The binder covered a largely nonpolar surface of an SRPBCC domain-containing protein from Erythrobacteraceae, where aromatic loop residues lay beside a leucine-rich helix. All structures and binding outcomes here were computational predictions, and none was measured.

Target sequence: MSHTIRTQIEIDAPKERIWDILVDLDRYHEWNPFITDARGRIAPGATFEVRPRTDSGKRHVFVPQVTDYREHREFTWTGAFYFRWIALGDHTFRLTELENGRVRVDHDERIYGFAAPLLYLLTKEQIMTGFEAMNAALKTRAETIDGSAPQ

Starting binder, a 63-residue minibinder: SKEKQLEAVVLSPEFVAGMARMKERMKANGEFDEKVRKEFAYVYREFSERVIEFLEKEARKDQ

Predicted complex (target, then binder):
Amino acid sequence: MSHTIRTQIEIDAPKERIWDILVDLDRYHEWNPFITDARGRIAPGATFEVRPRTDSGKRHVFVPQVTDYREHREFTWTGAFYFRWIALGDHTFRLTELENGRVRVDHDERIYGFAAPLLYLLTKEQIMTGFEAMNAALKTRAETIDGSAPQ
Amino acid sequence: SKEKQLEAVVLSPEFVAGMARMKERMKANGEFDEKVRKEFAYVYREFSERVIEFLEKEARKDQ
Repeated sequence: MSHTIRTQIEIDAPKERIWDILVDLDRYHEWNPFITDARGRIAPGATFEVRPRTDSGKRHVFVPQVTDYREHREFTWTGAFYFRWIALGDHTFRLTELENGRVRVDHDERIYGFAAPLLYLLTKEQIMTGFEAMNAALKTRAETIDGSAPQ
Repeated sequence: SKEKQLEAVVLSPEFVAGMARMKERMKANGEFDEKVRKEFAYVYREFSERVIEFLEKEARKDQ
């Protein structure tokens, strides 16, 4: 049985614009309600940081790695669910140009490892909700024509 | 409820068996040090808390 969470959304914007938003992790805090604190840029083999909130001071910085990169088409980053020996997740974005000029964004998480069945059960609703919120925010940002002037 | 929380923990024998297998594998490879021991403790706590949250959420859906 597959332990994959799959979402999708159609966005009325060029794939290059959607891509530029997705790869710029430094700006995720401006728009992304699901991944609110990330740093870096998506590039082949790159690692990036997801930082914990400071409320406890005990959380670790998580450093996923980009494991697949096909510019303007798809990328995947791979990260641990807690530790690598528990389970890993492949988090994928895939852009497909449609005949009507819109772009379909597939937004998936494949969970694998010995703890994947339990983690999937425990987290799938929360991840699905977060993905859908992120997809909607991505659509809004990509379809908003306000950033064309130099700032 | 506590009873549903206990059932969820008991009903995941695959997870407990997996944790035991990973522990024995790491011991055999000389990889089970103090850092990894703390990681095992953390995972048991996190999964227990997550199971409790899951059961509480499911109980509210039955109201």

The target's loops presented Tyr82, Phe83, Trp85, Ile86 and Phe114, and its helical stretch presented Ala115, Pro117, Leu118, Leu119, Leu121, Leu122 and Glu125. The binder laid two helices across this surface. Each mutant was made from, and compared with, the best design so far, called the incumbent. Edits always refer to binder residues.

## Mutant 1: positions 26 and 47

Changing methionine 26 to phenylalanine and phenylalanine 47 to valine was expected to reduce affinity sharply. Met26, on the first helix, had touched the target's Trp85. Phe47, on the second, had reached its Tyr82, Ala115, Leu118 and Leu119. The mutant could not be placed reliably, but a short valine probably could not fill the ring's space.

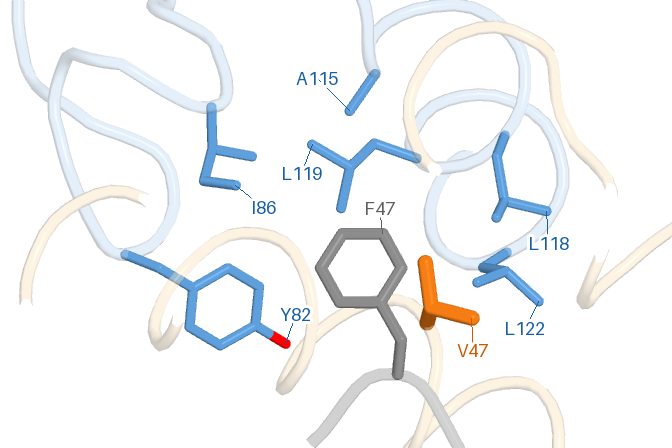
Phenylalanine 47 to valine, overlaid on the earlier pose near Tyr82, Leu118 and Leu119, with the old side chain gray, the new one orange and target residues blue. Each close-up shows one of several predicted models, with close polar atoms joined by dashes; a bond that most other predictions lack is treated as absent in the text.

## Mutant 2: positions 15 and 39

Phenylalanine 15 to histidine, with glutamate 39 to isoleucine, gave a large predicted loss. Phe15 had rested against the target's Phe114, Ala115 and Leu118, a greasy patch that may suit polar histidine poorly. Glu39 had touched the target's Phe83 and hydrogen-bonded to Trp85, which isoleucine's side chain cannot do. No dependable pose emerged.

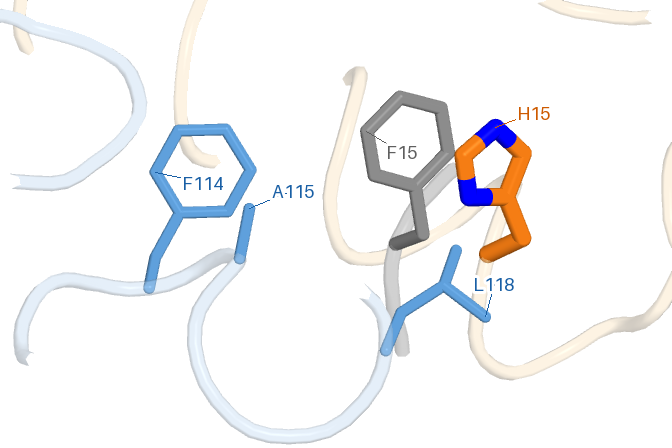
Phenylalanine 15 to histidine, overlaid on the earlier pose beside Phe114, Ala115 and Leu118.

## Mutant 3: positions 22 and 50

With methionine 22 to glutamate and arginine 50 to methionine, predicted binding was greatly improved. Glu22 kept methionine's contacts with the target's Trp85 and Phe114. Met50 replaced arginine's hydrogen bond to the target's Tyr82 with nonpolar contact and still touched Leu122, while the binder's Val43 lost Trp85. Removing a charge between tyrosine and leucine plausibly helped, though neither edit was tested alone. This mutant became the incumbent.

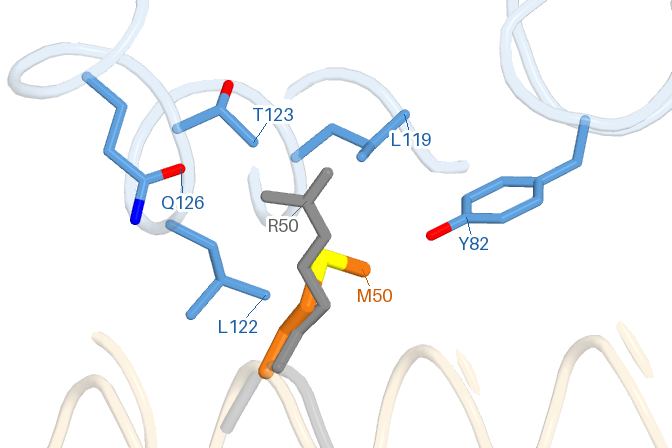
Arginine 50 to methionine, near the target's Tyr82, Leu119 and Leu122.

## Mutant 4: positions 39, 42 and 57

Glutamate 39 to tyrosine, tyrosine 42 to glutamate and lysine 57 to threonine made what was expected to be a much weaker binder. In the incumbent, Glu39 touched the target's Phe83, Tyr42 lay against Tyr82 and Phe83, and Lys57 had no stable partner. The new pose was uncertain, but putting a charge in place of the ring at 42 may have disrupted the aromatic cluster.

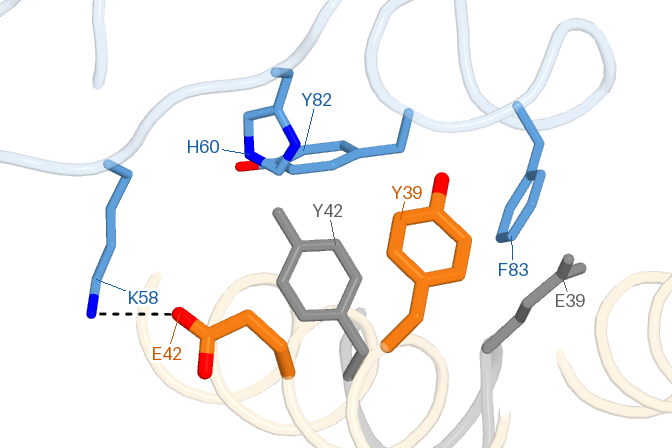
Tyrosine 42 to glutamate and glutamate 39 to tyrosine, near the target's Tyr82 and Phe83.

## Mutant 5: positions 26 and 47 again

Methionine 26 to phenylalanine and phenylalanine 47 to valine, repeated on the new incumbent, again brought a large predicted loss. Phe26 retained the target's Trp85. Val47 only grazed its Tyr82, Leu118 and Leu122, whereas phenylalanine had nestled among Tyr82, Ile86, Ala115, Leu118 and Leu119. The binder's Glu46 also lost its salt bridge to the target's Lys58. Underfilling at 47 seemed the likelier cause.

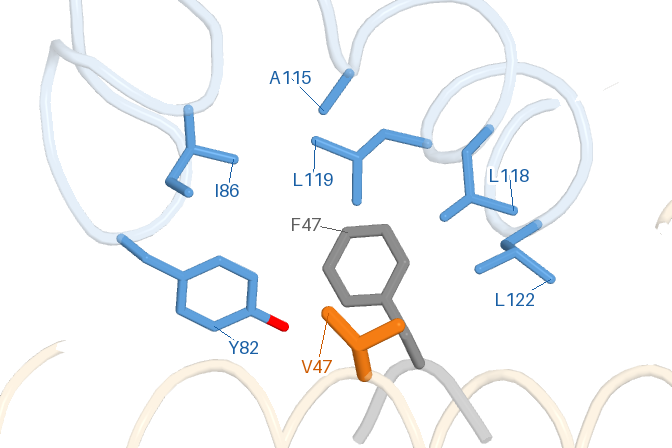
Phenylalanine 47 to valine, among the target's Tyr82, Ile86, Ala115, Leu118, Leu119 and Leu122.

## Mutant 6: positions 19 and 46

Predicted binding fell steeply with methionine 19 to glycine and glutamate 46 to aspartate. Met19 had covered the target's Trp85 and Phe114; glycine, which also tends to destabilize helices, merely brushed Phe114. The shorter Asp46 kept its hydrogen bond to the target's Tyr82 but lost the Lys58 salt bridge. New contacts from the binder's Gln5 and Val9 to the target helix apparently did not compensate.

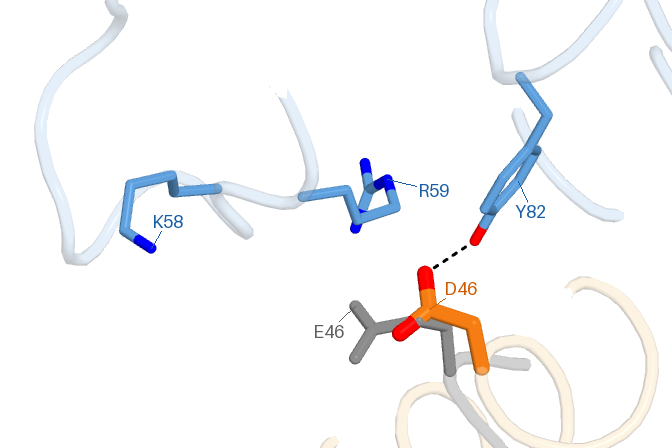
Glutamate 46 to aspartate, near the target's Lys58, Arg59 and Tyr82.

## Mutant 7: positions 7, 39 and 40

Glutamate 7 to threonine, glutamate 39 to tyrosine and phenylalanine 40 to leucine were together expected to reduce affinity greatly. The original residues had touched the target's Leu121, Phe83 and Trp85, respectively. Leucine may have covered the tryptophan less well than a ring, but without a trustworthy pose the cause stayed open.

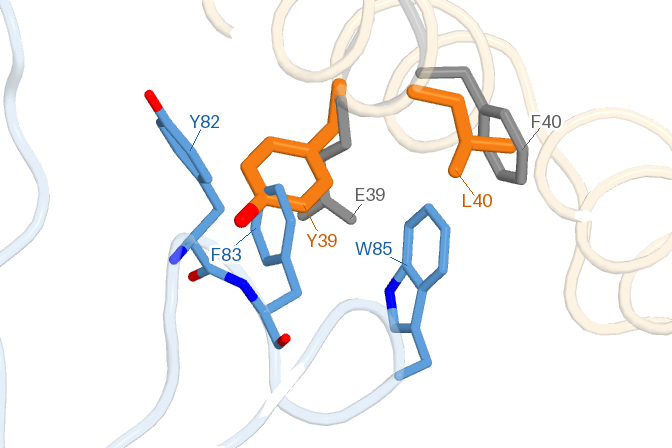
Glutamate 39 to tyrosine and phenylalanine 40 to leucine, overlaid on the earlier pose near Phe83 and Trp85.

## Mutant 8: positions 8, 19 and 61

A large predicted loss followed alanine 8 to tryptophan, methionine 19 to tryptophan and lysine 61 to arginine. Ala8 had skimmed the target's Leu121, Met19 had lain against Trp85 and Phe114, and Lys61 had paired with Glu125. No reliable complex emerged. Arginine preserved the charge, so crowding by the rigid tryptophans was the more plausible explanation.

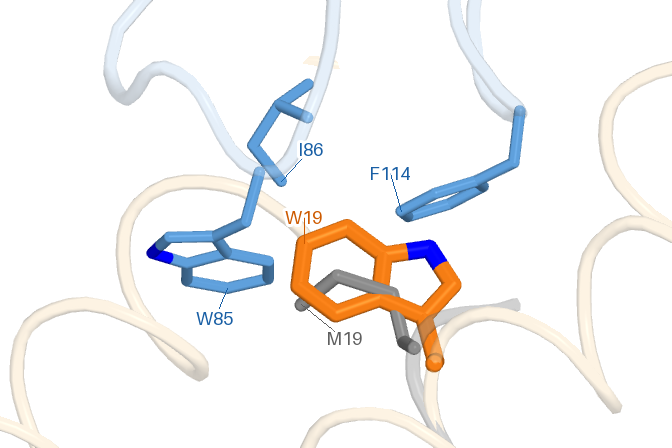
Methionine 19 to tryptophan, overlaid on the earlier pose beside Trp85, Ile86 and Phe114.

## Mutant 9: positions 8, 11 and 42

The mutant combining alanine 8 to phenylalanine, leucine 11 to phenylalanine and tyrosine 42 to glutamine was expected to bind far more weakly. Neither new ring found a lasting contact, although Leu11 had fitted against the target's Pro117, Leu118 and Leu121. Gln42 kept the target's Phe83 but lost Tyr82. Shape seemed to matter more here than added nonpolar bulk.

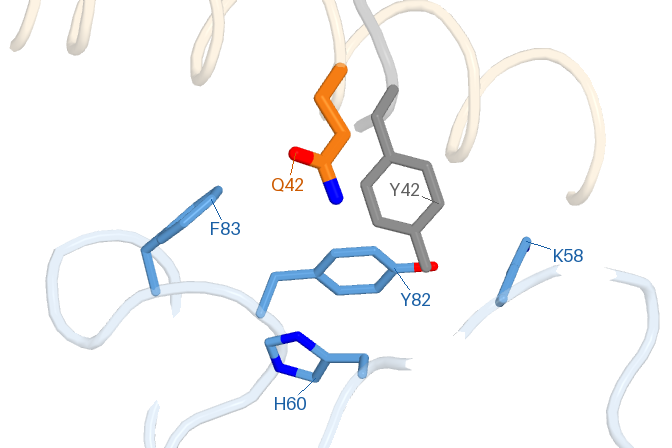
Tyrosine 42 to glutamine, near the target's Tyr82 and Phe83.

## Mutant 10: positions 46 and 50

Glutamate 46 to arginine and methionine 50 to lysine left predicted binding much reduced. Glu46 had engaged the target's Lys58 and Tyr82, and Met50 its Tyr82 and Leu122. Neither replacement held a stable contact, and the binder shifted, rearranging its first helix's contacts. Arg46 may have been repelled by the target's lysine, while Lys50 brought charge back to a nonpolar spot.

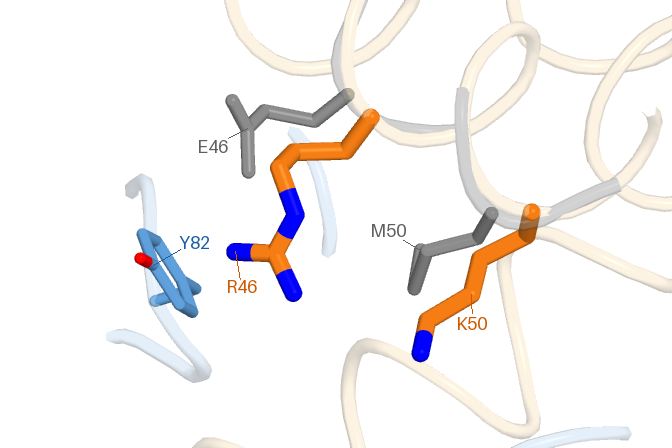
Glutamate 46 to arginine and methionine 50 to lysine near the target's Tyr82, with the old binder overlaid on the new pose.

## Mutant 11: positions 12, 15 and 43

After serine 12 to leucine, phenylalanine 15 to leucine and valine 43 to isoleucine, predicted binding was essentially unchanged. Leu12, like serine, only grazed the target's Leu118, and Leu15 kept Phe114, Ala115 and Leu118. Ile43 added the target's Tyr82 and Trp85 to valine's Phe83 and Ile86, while the binder's Phe47 lost Ala115. These nonpolar replacements appeared tolerable together, but the incumbent stayed.

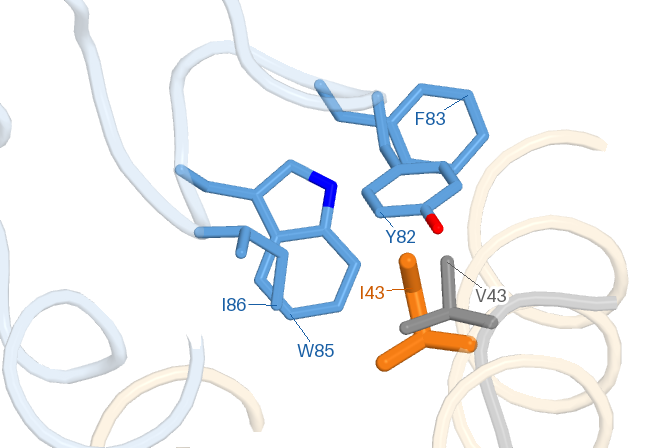
Valine 43 to isoleucine, among the target's Tyr82, Phe83, Trp85 and Ile86.

## Mutant 12: positions 4 and 47

Lysine 4 to arginine with phenylalanine 47 to leucine produced a large predicted loss. Arg4 gave up only a marginal touch on the target's Leu121. Leu47 kept Leu118 alone of the ring's target partners, suggesting that leucine, like valine, could not span the gap between loop and helix.

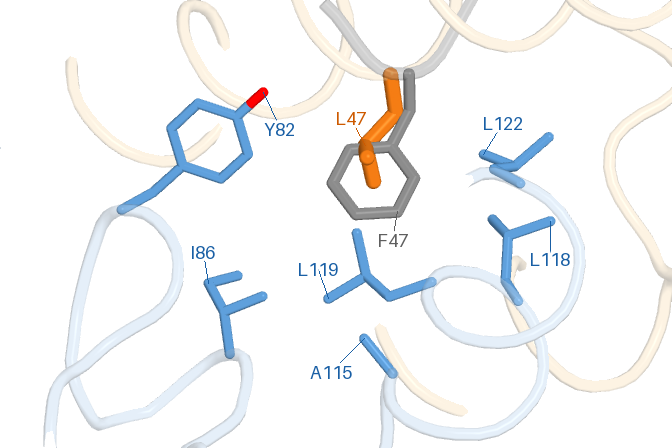
Phenylalanine 47 to leucine, among the target's Tyr82, Ile86, Ala115, Leu118, Leu119 and Leu122.

## Mutant 13: positions 11 and 22

Leucine 11 to glutamate and glutamate 22 to aspartate were expected to weaken binding severely. The complex could not be modelled with confidence. Glu11 would have brought charge to leucine's nonpolar seat on the target's Pro117, Leu118 and Leu121. Asp22 may have been too short to lie along its Trp85 and Phe114 as glutamate and methionine had.

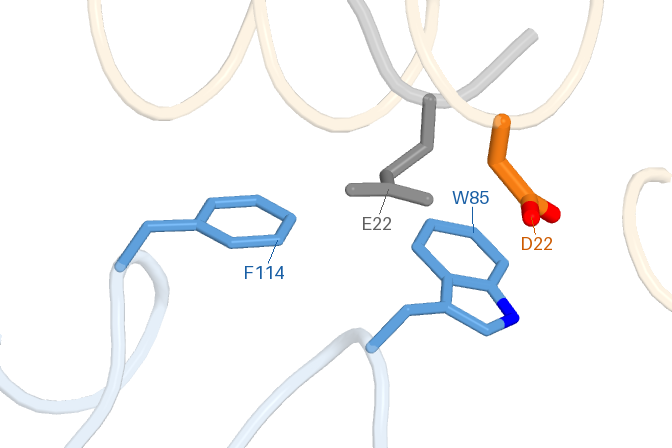
Glutamate 22 to aspartate, beside the target's Trp85 and Phe114.

## Mutant 14: positions 9, 12 and 39

Valine 9 to isoleucine, serine 12 to alanine and glutamate 39 to aspartate yielded a predicted gain. The contacts did not explain it: position 9 still had no steady partner, 12 still grazed the target's Leu118, and 39 still touched Phe83. Alanine may have steadied the first helix, but no edit was isolated. All three were carried into the new incumbent.

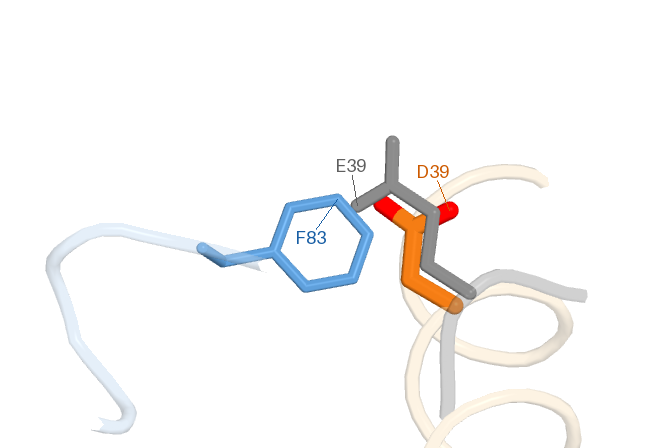
Glutamate 39 to aspartate, beside the target's Phe83.

## Mutant 15: positions 42, 50 and 61

With tyrosine 42 to histidine, methionine 50 to glutamate and lysine 61 to aspartate, predicted binding was greatly reduced. His42 lost the target's Tyr82 and Phe83, and Glu50 scarcely reached Tyr82 and Leu122. Asp61 broke the salt bridge to the target's Glu125, which it would tend to repel. The binder's Glu46 also lost its hydrogen bond and Phe47 some packing, suggesting broader loosening.

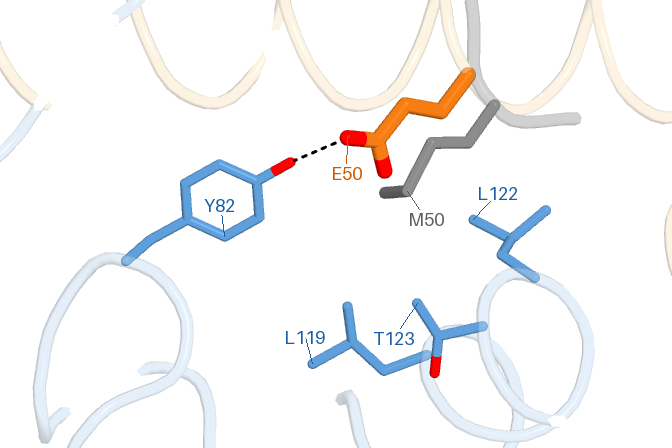
Methionine 50 to glutamate, near the target's Tyr82, Leu119 and Leu122.

## Mutant 16: positions 39, 43 and 54

Aspartate 39 to asparagine, valine 43 to alanine and phenylalanine 54 to alanine gave a much weaker predicted binder. Asp39 had touched the target's Phe83, Val43 its Phe83 and Ile86, and Phe54 its Leu121 and Leu122. No convincing pose was found, possibly because the alanines removed nonpolar surface facing both loop and helix.

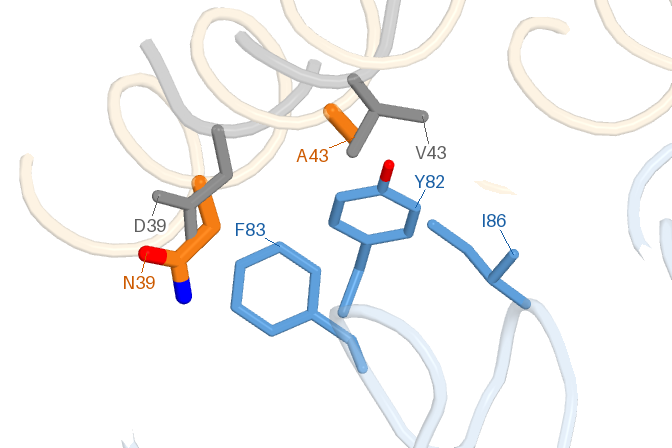
Valine 43 to alanine and aspartate 39 to asparagine, near the target's Tyr82, Phe83 and Ile86.

## What the predictions favored

Mutant 14 was the best design overall, with a confidently modelled interface and a large predicted gain over the start. It carried Ile9, Ala12, Glu22, Asp39 and Met50.

Final sequence: SKEKQLEAIVLAPEFVAGMAREKERMKANGEFDEKVRKDFAYVYREFSEMVIEFLEKEARKDQ

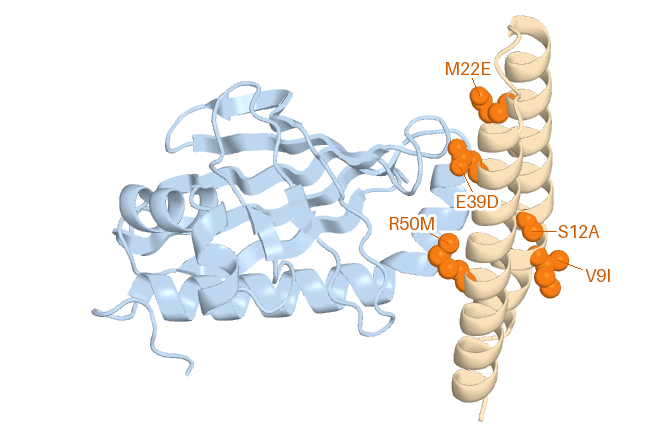
The final complex, with the target pale blue, the binder pale orange and side chains that differ from the start as orange spheres.

Because edits came in groups, preferences at single positions remained inferences. The predictions favored a nonpolar second helix face, with binder Phe47 spanning the target's loop and helix, Tyr42 against Tyr82 and Phe83, valine or isoleucine at 43, and Met50 between Tyr82 and Leu122. Binder Phe40 covered the target's Trp85, and Val51 and Phe54 its helical leucines.

On the first helix, they favored leucine at 11, phenylalanine or leucine at 15, and flexible Met19 and Glu22 along the target's Trp85 and Phe114. Charges fitted best at the edges: an acid at binder position 39, Glu46 near the target's Tyr82 and Lys58, and Lys61 opposite its Glu125.

The changes to avoid, judging by the predicted losses, were shrinking binder positions 19, 43, 47 or 54, adding bulky rings at 8, 11, 19 or 39, replacing Tyr42 with polar residues, placing charge at 11 or 50, and reversing the charges at 46 or 61.